Reading an antibody interface with a YdhG-like protein

Target, a YdhG-like domain-containing protein: MDSVQEYIDAIAPGHRSLFDRVSGLILEEFPQASVALSYGMPTYRVEKRRLHVGVWQHGVSIYGWGTDRDGGFSSRHPTLISGKATIRLRSKDTAVVTDDELRALIRAALRA

Starting antibody Fv, with each chain numbered sequentially: VH: EVTLKESGPALVKPTQTLTLTCTFSGFSLNTGGVQIGWIRQPPGKALEWLANIFSDDGKAYNPSLKNRLTISKDTSKNQVVLTMTNMDPVDTATYYCARKSLDEPEVWGQGTMVTVSS VL: DIQMTQSPSSLSASVGDRVTITCLASEDIYNDLAWYQQKPGKAPKLLIYAGDDLESGVPSRFSGSGSGTDYTLTISSLQPEDFATYYCQQDYNNFLTFGGGTKVEIK

Computed backbone of the complex, before any changes:
């Protein structure tokens, strides 16, 4: 896996639209973000801040947000939290999380 | 407690293939945001990264060595295996495996010395 | 690929001295820069990640700074246990490169 585009092209069809939704929202909020692979997944960097966005068995995972820098996401969706600081979105239930909630998470995580 | 331990031959002849195993405990490589990497250090010289394997079975290789390296995992045995072909005396080094995590502190094995000579 | 130029290659200092070590990346690495300490016969130990974040259990006399291509490790007051070799390492875009190392010796 040598590039972000190769990663994206290999995403299973059932997860591609959820990935594109998350990726699209990040780039709408931060058009200046640098995108490169880290931990084997697309990573969106704004200055010192970063979010990792990858595919897992049932959907899309988001890493690199801080517990106090998630715009209240973990309080609203405790069942979507895995480990210390991983959000696991499921492709078969995308309506559980709104775009406004994802934007709030993205802003809180990537803003200085 | 997270631990990693490298194992493999201490002596390899030129042209042979080296196989190293990193046996780990205290974490799962199936959990996202975790990777295991191999790094080597020739005696008296700098650290050199070799390869990483990620939780989703993705891999990355040092471009200068890519043709000689293969990394794989067996999560049922808590093992990561590195294979390096066509060994040469310049490949004499201590080989380390290390676990990097987005959520937890980085942990290294203690290293294993591999000497390549005829 | 991204090259890391680390300087100096060695230095001598006294206990209590302020020590600085620099790394230059051949291109912007967006603070994907780590600093390691290594003592003879031991595995490297991570000190600083993401350019300036202190790893758990590392004394606060260690600090990282910089951005873009230029990064610095500072030891504010050198202690006897700090005599070691230090390496920078970038991990931007899944390819990892170490600097050449800086050996810090006691005067």
């Amino acid at each position: 896996m040598d590039s972000v585009q190769e990663y994206i092209d290999a995403i299973a069809p059932g997860h591609r639209s959820l990935f594109d939704r998350v990726s699209g929202l990040i780039l709408e909020e931060f058009p200046q973000a640098s995108v490169a692979l880290s931990y084997g997944m697309p990573t969106y960097r704004v200055e010192k801040r970063r979010l990792h966005v990858g595919v897992w068995q049932h959907g899309v995972s988001i890493y690199g947000w801080g517990t106090d820098r998630d715009g209240g996401f973990s309080s609203r969706h405790p069942t979507l939290i895995s480990g210390k600081a991983t959000i696991r979105l499921r492709s078969k239930d995308t309506a559980v999380v709104t775009d406004d909630e994802l934007r709030a998470l993205i802003r809180a995580a990537l803003r200085a | 407690e997270v631990t990693l331990k490298e194992s493999g031959p201490a002596l390899v002849k030129p042209t042979q293939t080296l196989t190293l195993t990193c046996t780990f405990s205290g974490f799962s490589l199936n959990t996202g945001g975790v990777q295991i990497g191999w790094i080597r250090q020739p005696p008296g010289k700098a650290l050199e990264w070799l390869a990483n394997i990620f939780s989703d079975d993705g891999k990355a290789y040092n471009p200068s060595l890519k043709n000689r390296l293969t990394i794989s995992k067996d999560t049922s045995k808590n093992q990561v295996v590195l294979t390096m072909t066509n060994m040469d005396p310049v490949d004499t080094a201590t080989y380390y495996c290390a676990r990097k995590s987005l959520d937890e502190p980085e942990v290294w094995g203690q290293g294993t010395m591999v000497t390549v000579s005829s | 690929d991204i090259q890391m130029t680390q300087s100096p290659s060695s230095l001598s200092a006294s206990v209590g001295d302020r020590v600085t070590i620099t790394c230059l990346a051949s291109e912007d690495i967006y603070n994907d820069l780590a600093w390691y300490q290594q003592k003879p016969g031991k595995a490297p130990k991570l000190l600083i990640y993401a350019g300036d974040d202190l790893e758990s259990g590392v004394p606060s006399r260690f600090s990282g700074s910089g951005s873009g291509t230029d990064y610095t490790l500072t030891i504010s007051s050198l202690q006897p246990e700090d005599f070691a070799t230090y390496y920078c390492q970038q991990d931007y875009n899944n390819f990892l490169t170490f600097g050449g190392g800086t050996k810090v010796e006691i005067k």

Every structure and binding outcome here is a computed prediction, and none has been measured in an assay.

Step 1. What is the verdict on VH G32S + VL Y92R + VL N93L?

Prediction: detrimental. In CDR-L3, VL Y92 hydrogen-bonds to target S34 and rests against A36 and R45, whereas arginine puts a positive charge beside R45. VL L93 loses the asparagine's hydrogen bonds to the target L37 backbone. Repulsion and lost bonds probably outweigh the new contacts of VH S32 with target V55, W56 and Y63. The starting design remains the parent sequence, which only an improvement replaces.

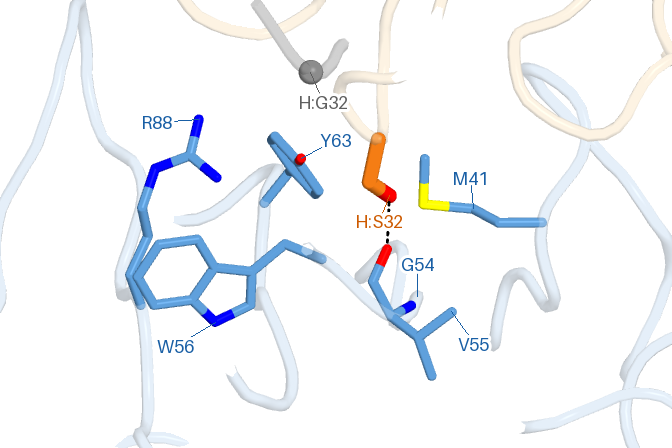
VH G32S near target V55, W56 and Y63, with the old residue gray, the new one orange and target residues blue. Dashes in these pictures mark polar contacts in a single prediction; the text counts only contacts that most of the models share.

Step 2. Could VH F54Q give the binder a tighter predicted hold?

Prediction: no, a looser hold. VH F54, in CDR-H2, lies against target Y39 and G40. Glutamine still touches Y39 and adds a hydrogen bond to the G40 backbone, but VL contacts with target S34, A36 and K48 disappear. A flexible amide seems a poor substitute for a flat ring against this loop.

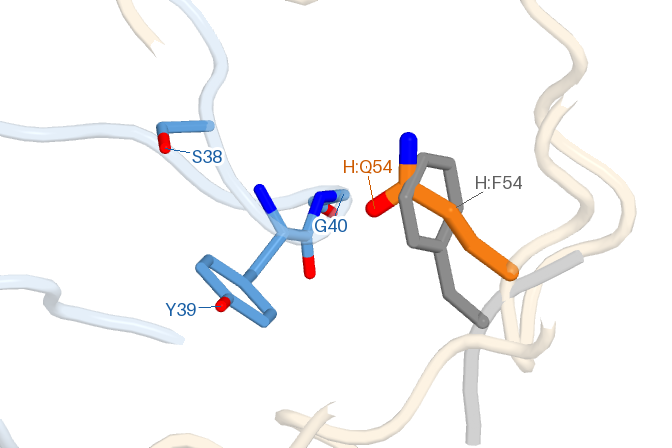
VH F54Q beside target S38, Y39 and G40.

Step 3. Is VH S101F + VL A50D + VL Y92E an upgrade over the parent sequence?

Prediction: no, it is a large downgrade. In the parent sequence, VH S101 and VL A50 only graze target Y39 and R50, respectively, while VL Y92 engages S34, A36 and R45. The mutant cannot be placed reliably on the target, so losing the tyrosine is only one possible cause.

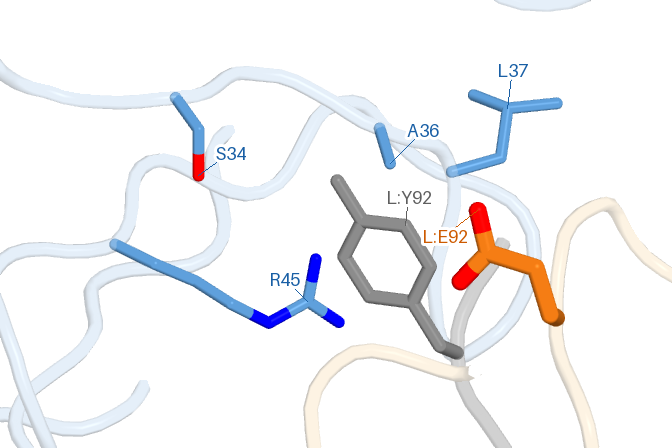
VL Y92E with target S34, A36 and R45.

Step 4. True or false: VL N94D boosts predicted affinity.

Prediction: true, affinity goes up. VL N94, in CDR-L3, hydrogen-bonds to the backbone of target Y39 and G40. Aspartate keeps those bonds and extends its packing from L37 to S38, although a backbone bond to L37 drops out. Its negative charge may suit the loop's backbone NH groups better than a neutral amide does. Elsewhere, VH S101 gains a backbone hydrogen bond to target Y39, and VH E104 a salt bridge to K84. The mutation joins the parent sequence.

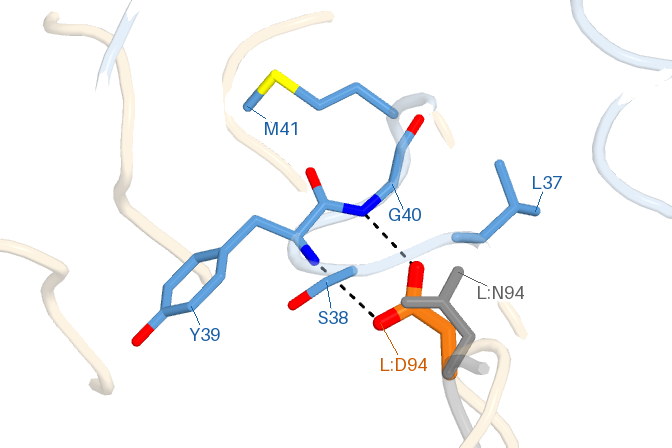
VL N94D alongside target L37 through M41.

Step 5. Is predicted binding preserved, improved or reduced after VH D56N?

Prediction: preserved. VH D56, in CDR-H2, brushes target Y7 and G40. Asparagine, which can donate a hydrogen bond, makes one with the G40 backbone, but the salt bridge from VH E104 to target K84 is lost. The effects may cancel, and the mutation is set aside.

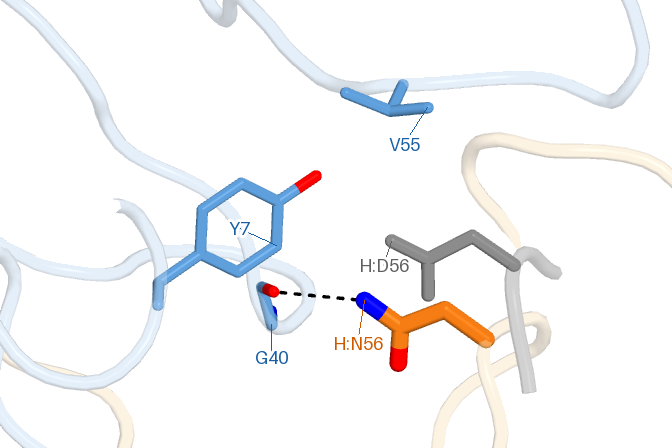
VH D56N near target Y7 and G40.

Step 6. What is the verdict on VL D53Y?

Prediction: neutral. VL D53, in CDR-L2, pairs with target K48, while tyrosine only skims K48 and R49. The bridge from VH E104 to target K84 also goes. These charge pairs appear to add little here, as is common when water competes for them. The parent sequence stands.

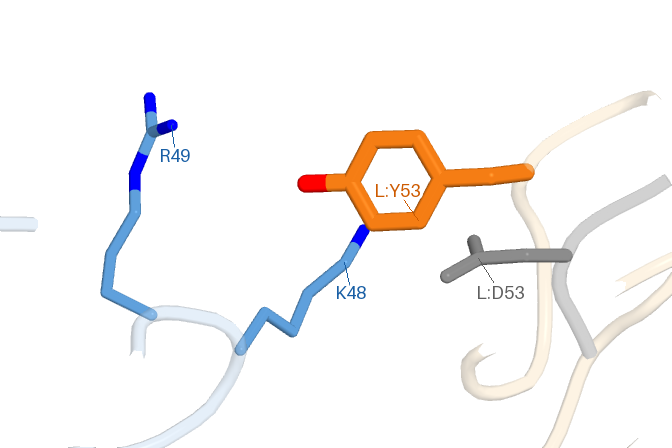
VL D53Y beside target K48 and R49.

Step 7. Could VL D32Q tighten the modelled hold?

Prediction: no, the hold stays similar. VL D32, in CDR-L1, forms salt bridges with target R45 and R50. Glutamine instead lies against R45 and hydrogen-bonds to it, suggesting that a neutral polar partner is enough. Aspartate stays.

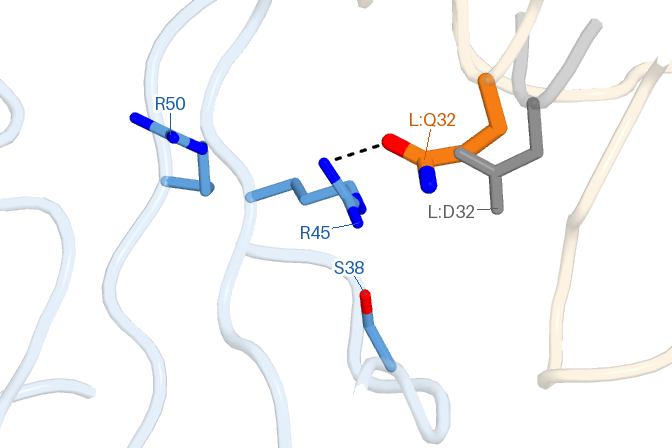
VL D32Q with target R45 and R50.

Step 8. Is VH G32I + VH F54L + VH E104Y + VL Y92L an upgrade?

Prediction: no, it is a severe downgrade. The mutations remove the VH ring against target Y39 and G40, the VH charge paired with K84 and the VL ring against A36. They also add bulk at VH G32, near target Y63 and R88. No dependable complex emerges to show which change matters most.

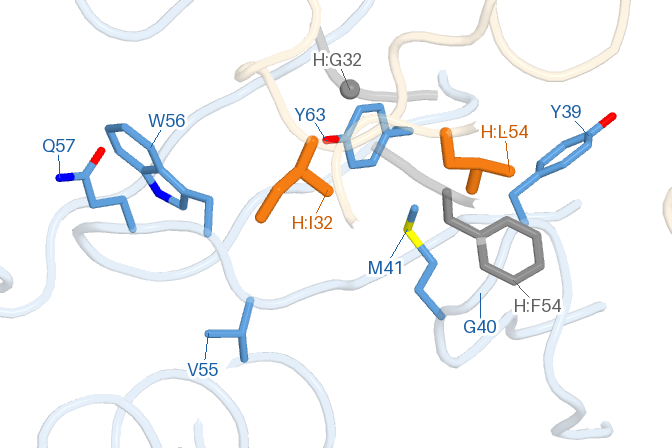
VH G32I + VH F54L near target Y39, G40, W56 and Y63.

Step 9. True or false: VH Q35Y + VH F54E + VH E104Y raises computed affinity.

Prediction: false, affinity falls sharply. VH Q35 and F54 both press against target Y39 in the parent sequence, and VH E104 pairs with K84. Enlarging one neighbor of Y39 and charging another could spoil its fit, but the mutant's placement is too uncertain to confirm this.

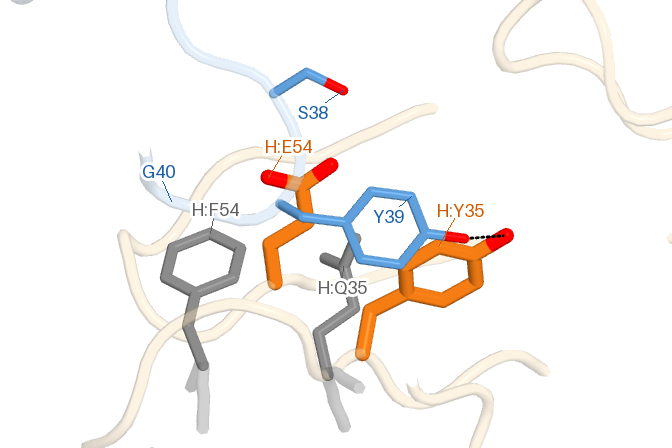
VH Q35Y + VH F54E around target Y39 and G40.

Step 10. Does VL D32W preserve, improve or reduce predicted binding?

Prediction: it is greatly reduced. Tryptophan lies against target R45 and R50 where aspartate makes salt bridges. The binder shifts, and VH K100 loses its packing against target Y39. Since uncharged glutamine is tolerated here, bulk is a likelier cause than loss of charge.

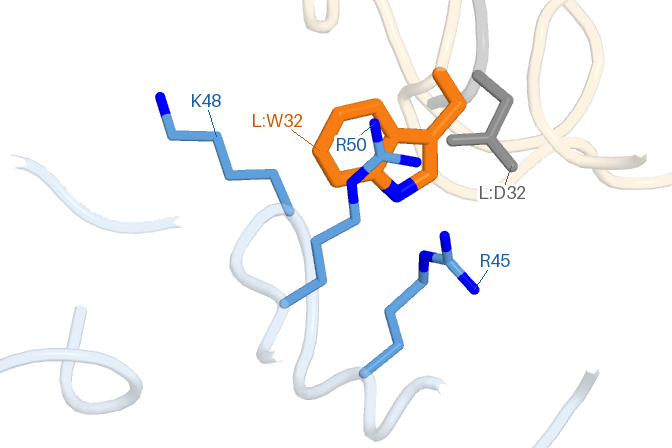
VL D32W near target R45, K48 and R50, with the old binder laid onto the new pose.

Step 11. What is the verdict on VH D56N + VH D103F + VH E104D + VL N31Y?

Prediction: beneficial. In CDR-H3, VH D103 touches only target K84, whereas phenylalanine also reaches Y63 and A85. VL N31 has no lasting contact, but tyrosine lies along target E47 and K48 and hydrogen-bonds to E47. VH D104 keeps the bridge to target K84, and VH N56 bonds to the G40 backbone. The new rings plausibly help by covering more surface, though neither is tested alone. All four mutations enter the parent sequence.

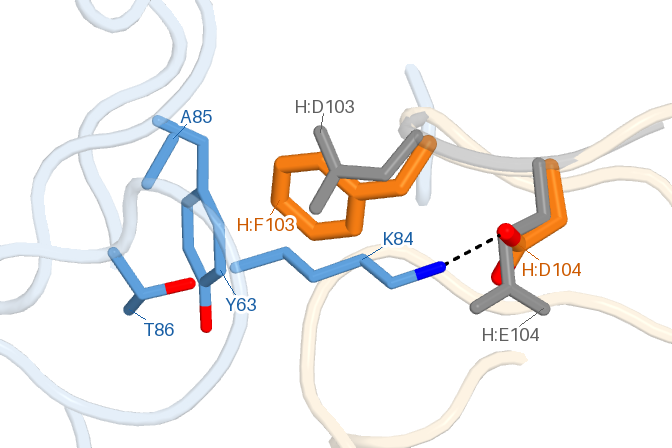
VH D103F + VH E104D with target Y63, K84 and A85.

Step 12. Could VH K100R give a firmer predicted grip?

Prediction: no, the grip is much the same. VH K100, in CDR-H3, rests against target Y39. Arginine keeps the charge and makes only glancing contact, so close packing here seems dispensable. The mutation is not adopted.

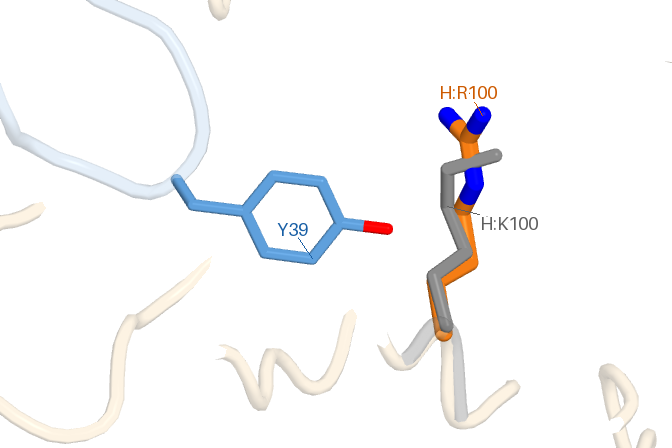
VH K100R beside target Y39.

Step 13. Is VH F54R + VL D52T + VL N93Y an upgrade over the parent sequence?

Prediction: no, it is a major downgrade. The VH ring against target Y39 and G40 becomes a charged chain, VL D52 loses the charge that pairs with target K48, and VL N93, lightly touching target A36 and L37, grows bulky. With no trustworthy bound arrangement, the new contacts are unknown.

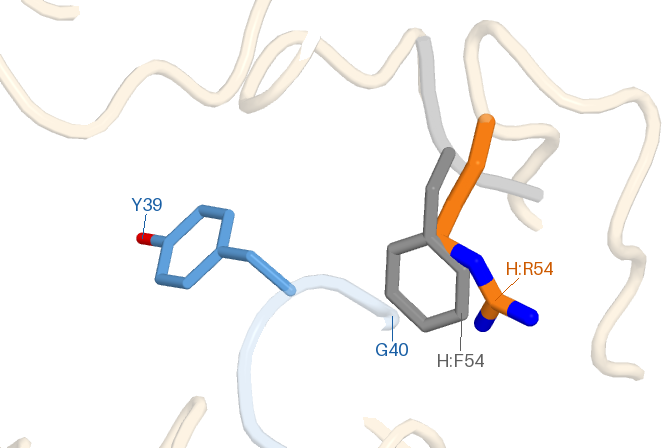
VH F54R near target Y39 and G40.

Step 14. True or false: VH F54R alone increases expected affinity.

Prediction: false, affinity drops steeply. Arginine still contacts target Y39 and G40, but the hydrogen bonds to that loop from VH N56 and VH S101 vanish. The phenylalanine ring may seat the loop so that those bonds can form. This mutation could be enough to explain the loss in step 13.

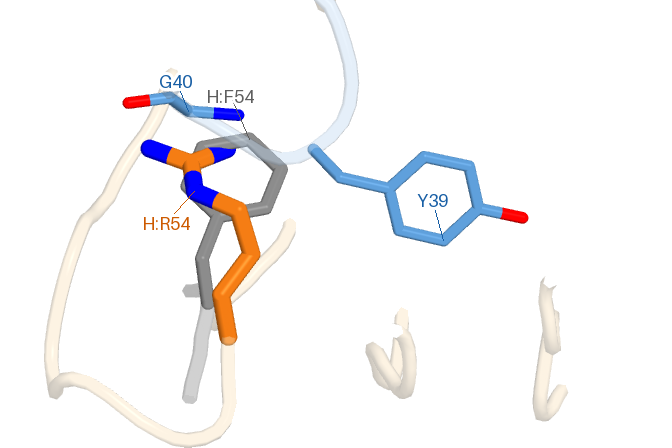
VH F54R as a single mutation, with target Y39 and G40.

Step 15. Is modelled binding preserved, improved or reduced after VH D104E + VL N93M + VL D94R?

Prediction: reduced. VH E104 keeps the bridge to target K84, and VL M93, like the asparagine it replaces, makes little contact. VL R94 touches target L37 but loses the aspartate's hydrogen bonds to the backbone of L37, Y39 and G40. That makes it the likeliest cause, consistent with step 4, although it is not isolated. The parent sequence is unchanged.

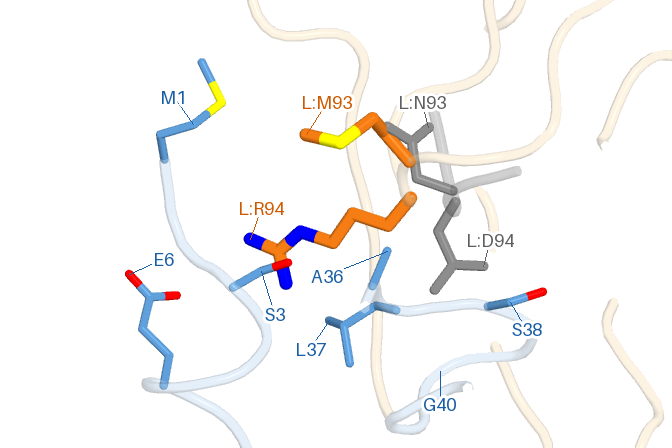
VL N93M + VL D94R near target A36, L37, S38 and G40.

Step 16. What is the verdict on VH F54M + VH N56S + VL Y30D + VL Y31P?

Prediction: strongly detrimental. In the parent sequence, the VH pair holds the target's Y39 and G40 loop, VL Y30 covers target S34 and R45, and VL Y31 engages E47 and K48. Three rings go at once, and proline may distort CDR-L1. These remain guesses, because the mutant finds no convincing position on the target.

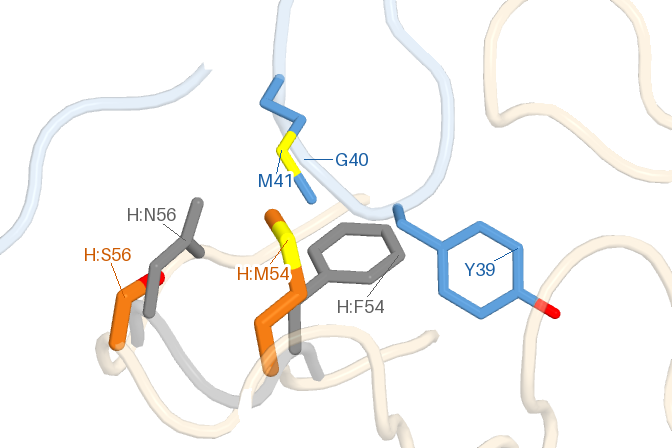
VH F54M + VH N56S near target Y39, G40 and M41, with the variant laid onto the earlier design's pose.

Step 17. Could VH K100R + VL Y30Q + VL D52G tighten the predicted hold?

Prediction: yes, a tighter hold. VL Q30 trades the tyrosine's packing for a hydrogen bond to target S34 and a backbone bond to R50. VL G52 gives up the bridge to target K48, and VH R100 stays against Y39. VL N93 regains its packing against target A36 and its bonds to the L37 backbone, while VL Y92 loses bonds to S34 and R45. A better seated CDR-L3 may explain the gain, but no single mutation can claim it. All three are kept.

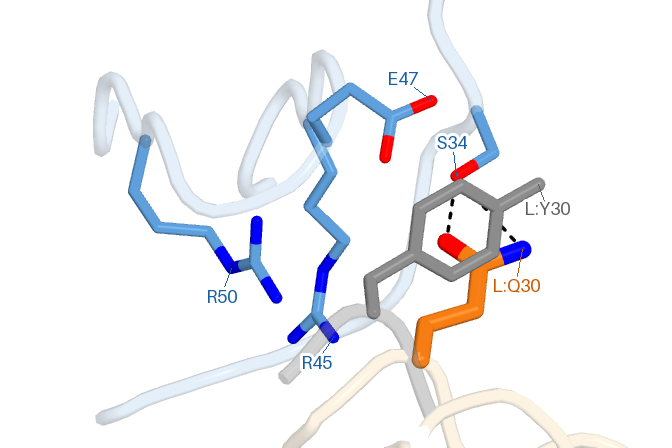
VL Y30Q with target S34, R45 and R50.

The best design carries VH D56N + K100R + D103F + E104D and VL Y30Q + N31Y + D52G + N94D. It is predicted to bind far better than the start, with a confidently modelled interface.

Its sequence: VH: EVTLKESGPALVKPTQTLTLTCTFSGFSLNTGGVQIGWIRQPPGKALEWLANIFSNDGKAYNPSLKNRLTISKDTSKNQVVLTMTNMDPVDTATYYCARRSLFDPEVWGQGTMVTVSS VL: DIQMTQSPSSLSASVGDRVTITCLASEDIQYDLAWYQQKPGKAPKLLIYAGGDLESGVPSRFSGSGSGTDYTLTISSLQPEDFATYYCQQDYNDFLTFGGGTKVEIK

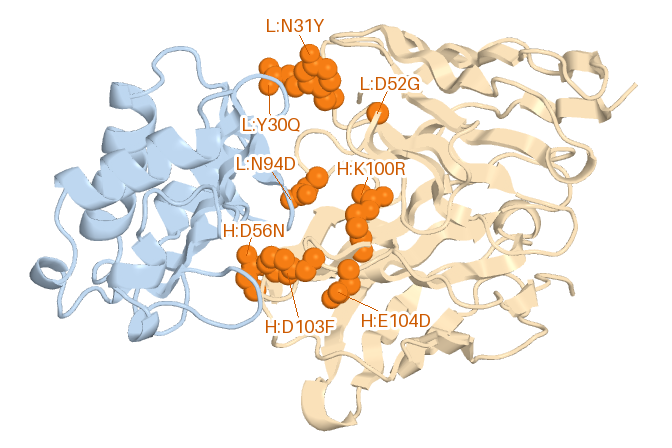
The whole final complex, with the target pale blue, the binder pale orange and side chains that differ from the start as orange spheres.

So what does this target want? The predictions favor a close fit around its Y39 and G40 loop. VH Q35, F54, R100 and L102 surround Y39, with the clearest preference being phenylalanine at VH 54. Short polar side chains bond to the target backbone: aspartate at VL 94, the only mutation that helps on its own, and asparagine at VL 93 and VH 56.

Around that center, the favored design places aromatic rings at VH 103, against target Y63, K84 and A85, at VL 31, against E47 and K48, and at VL 92, against A36. It also has a polar VL Q30 facing target S34 and an acidic VH D104 facing K84. Support for these comes only from combined mutations, and salt bridges to target K48 appear optional.

The predictions argue against glutamine or arginine at VH 54 and against tryptophan at VL 32, where a modest acidic or polar residue suits target R45 and R50. More tentatively, they disfavor positive charge at VL 92 or VL 94.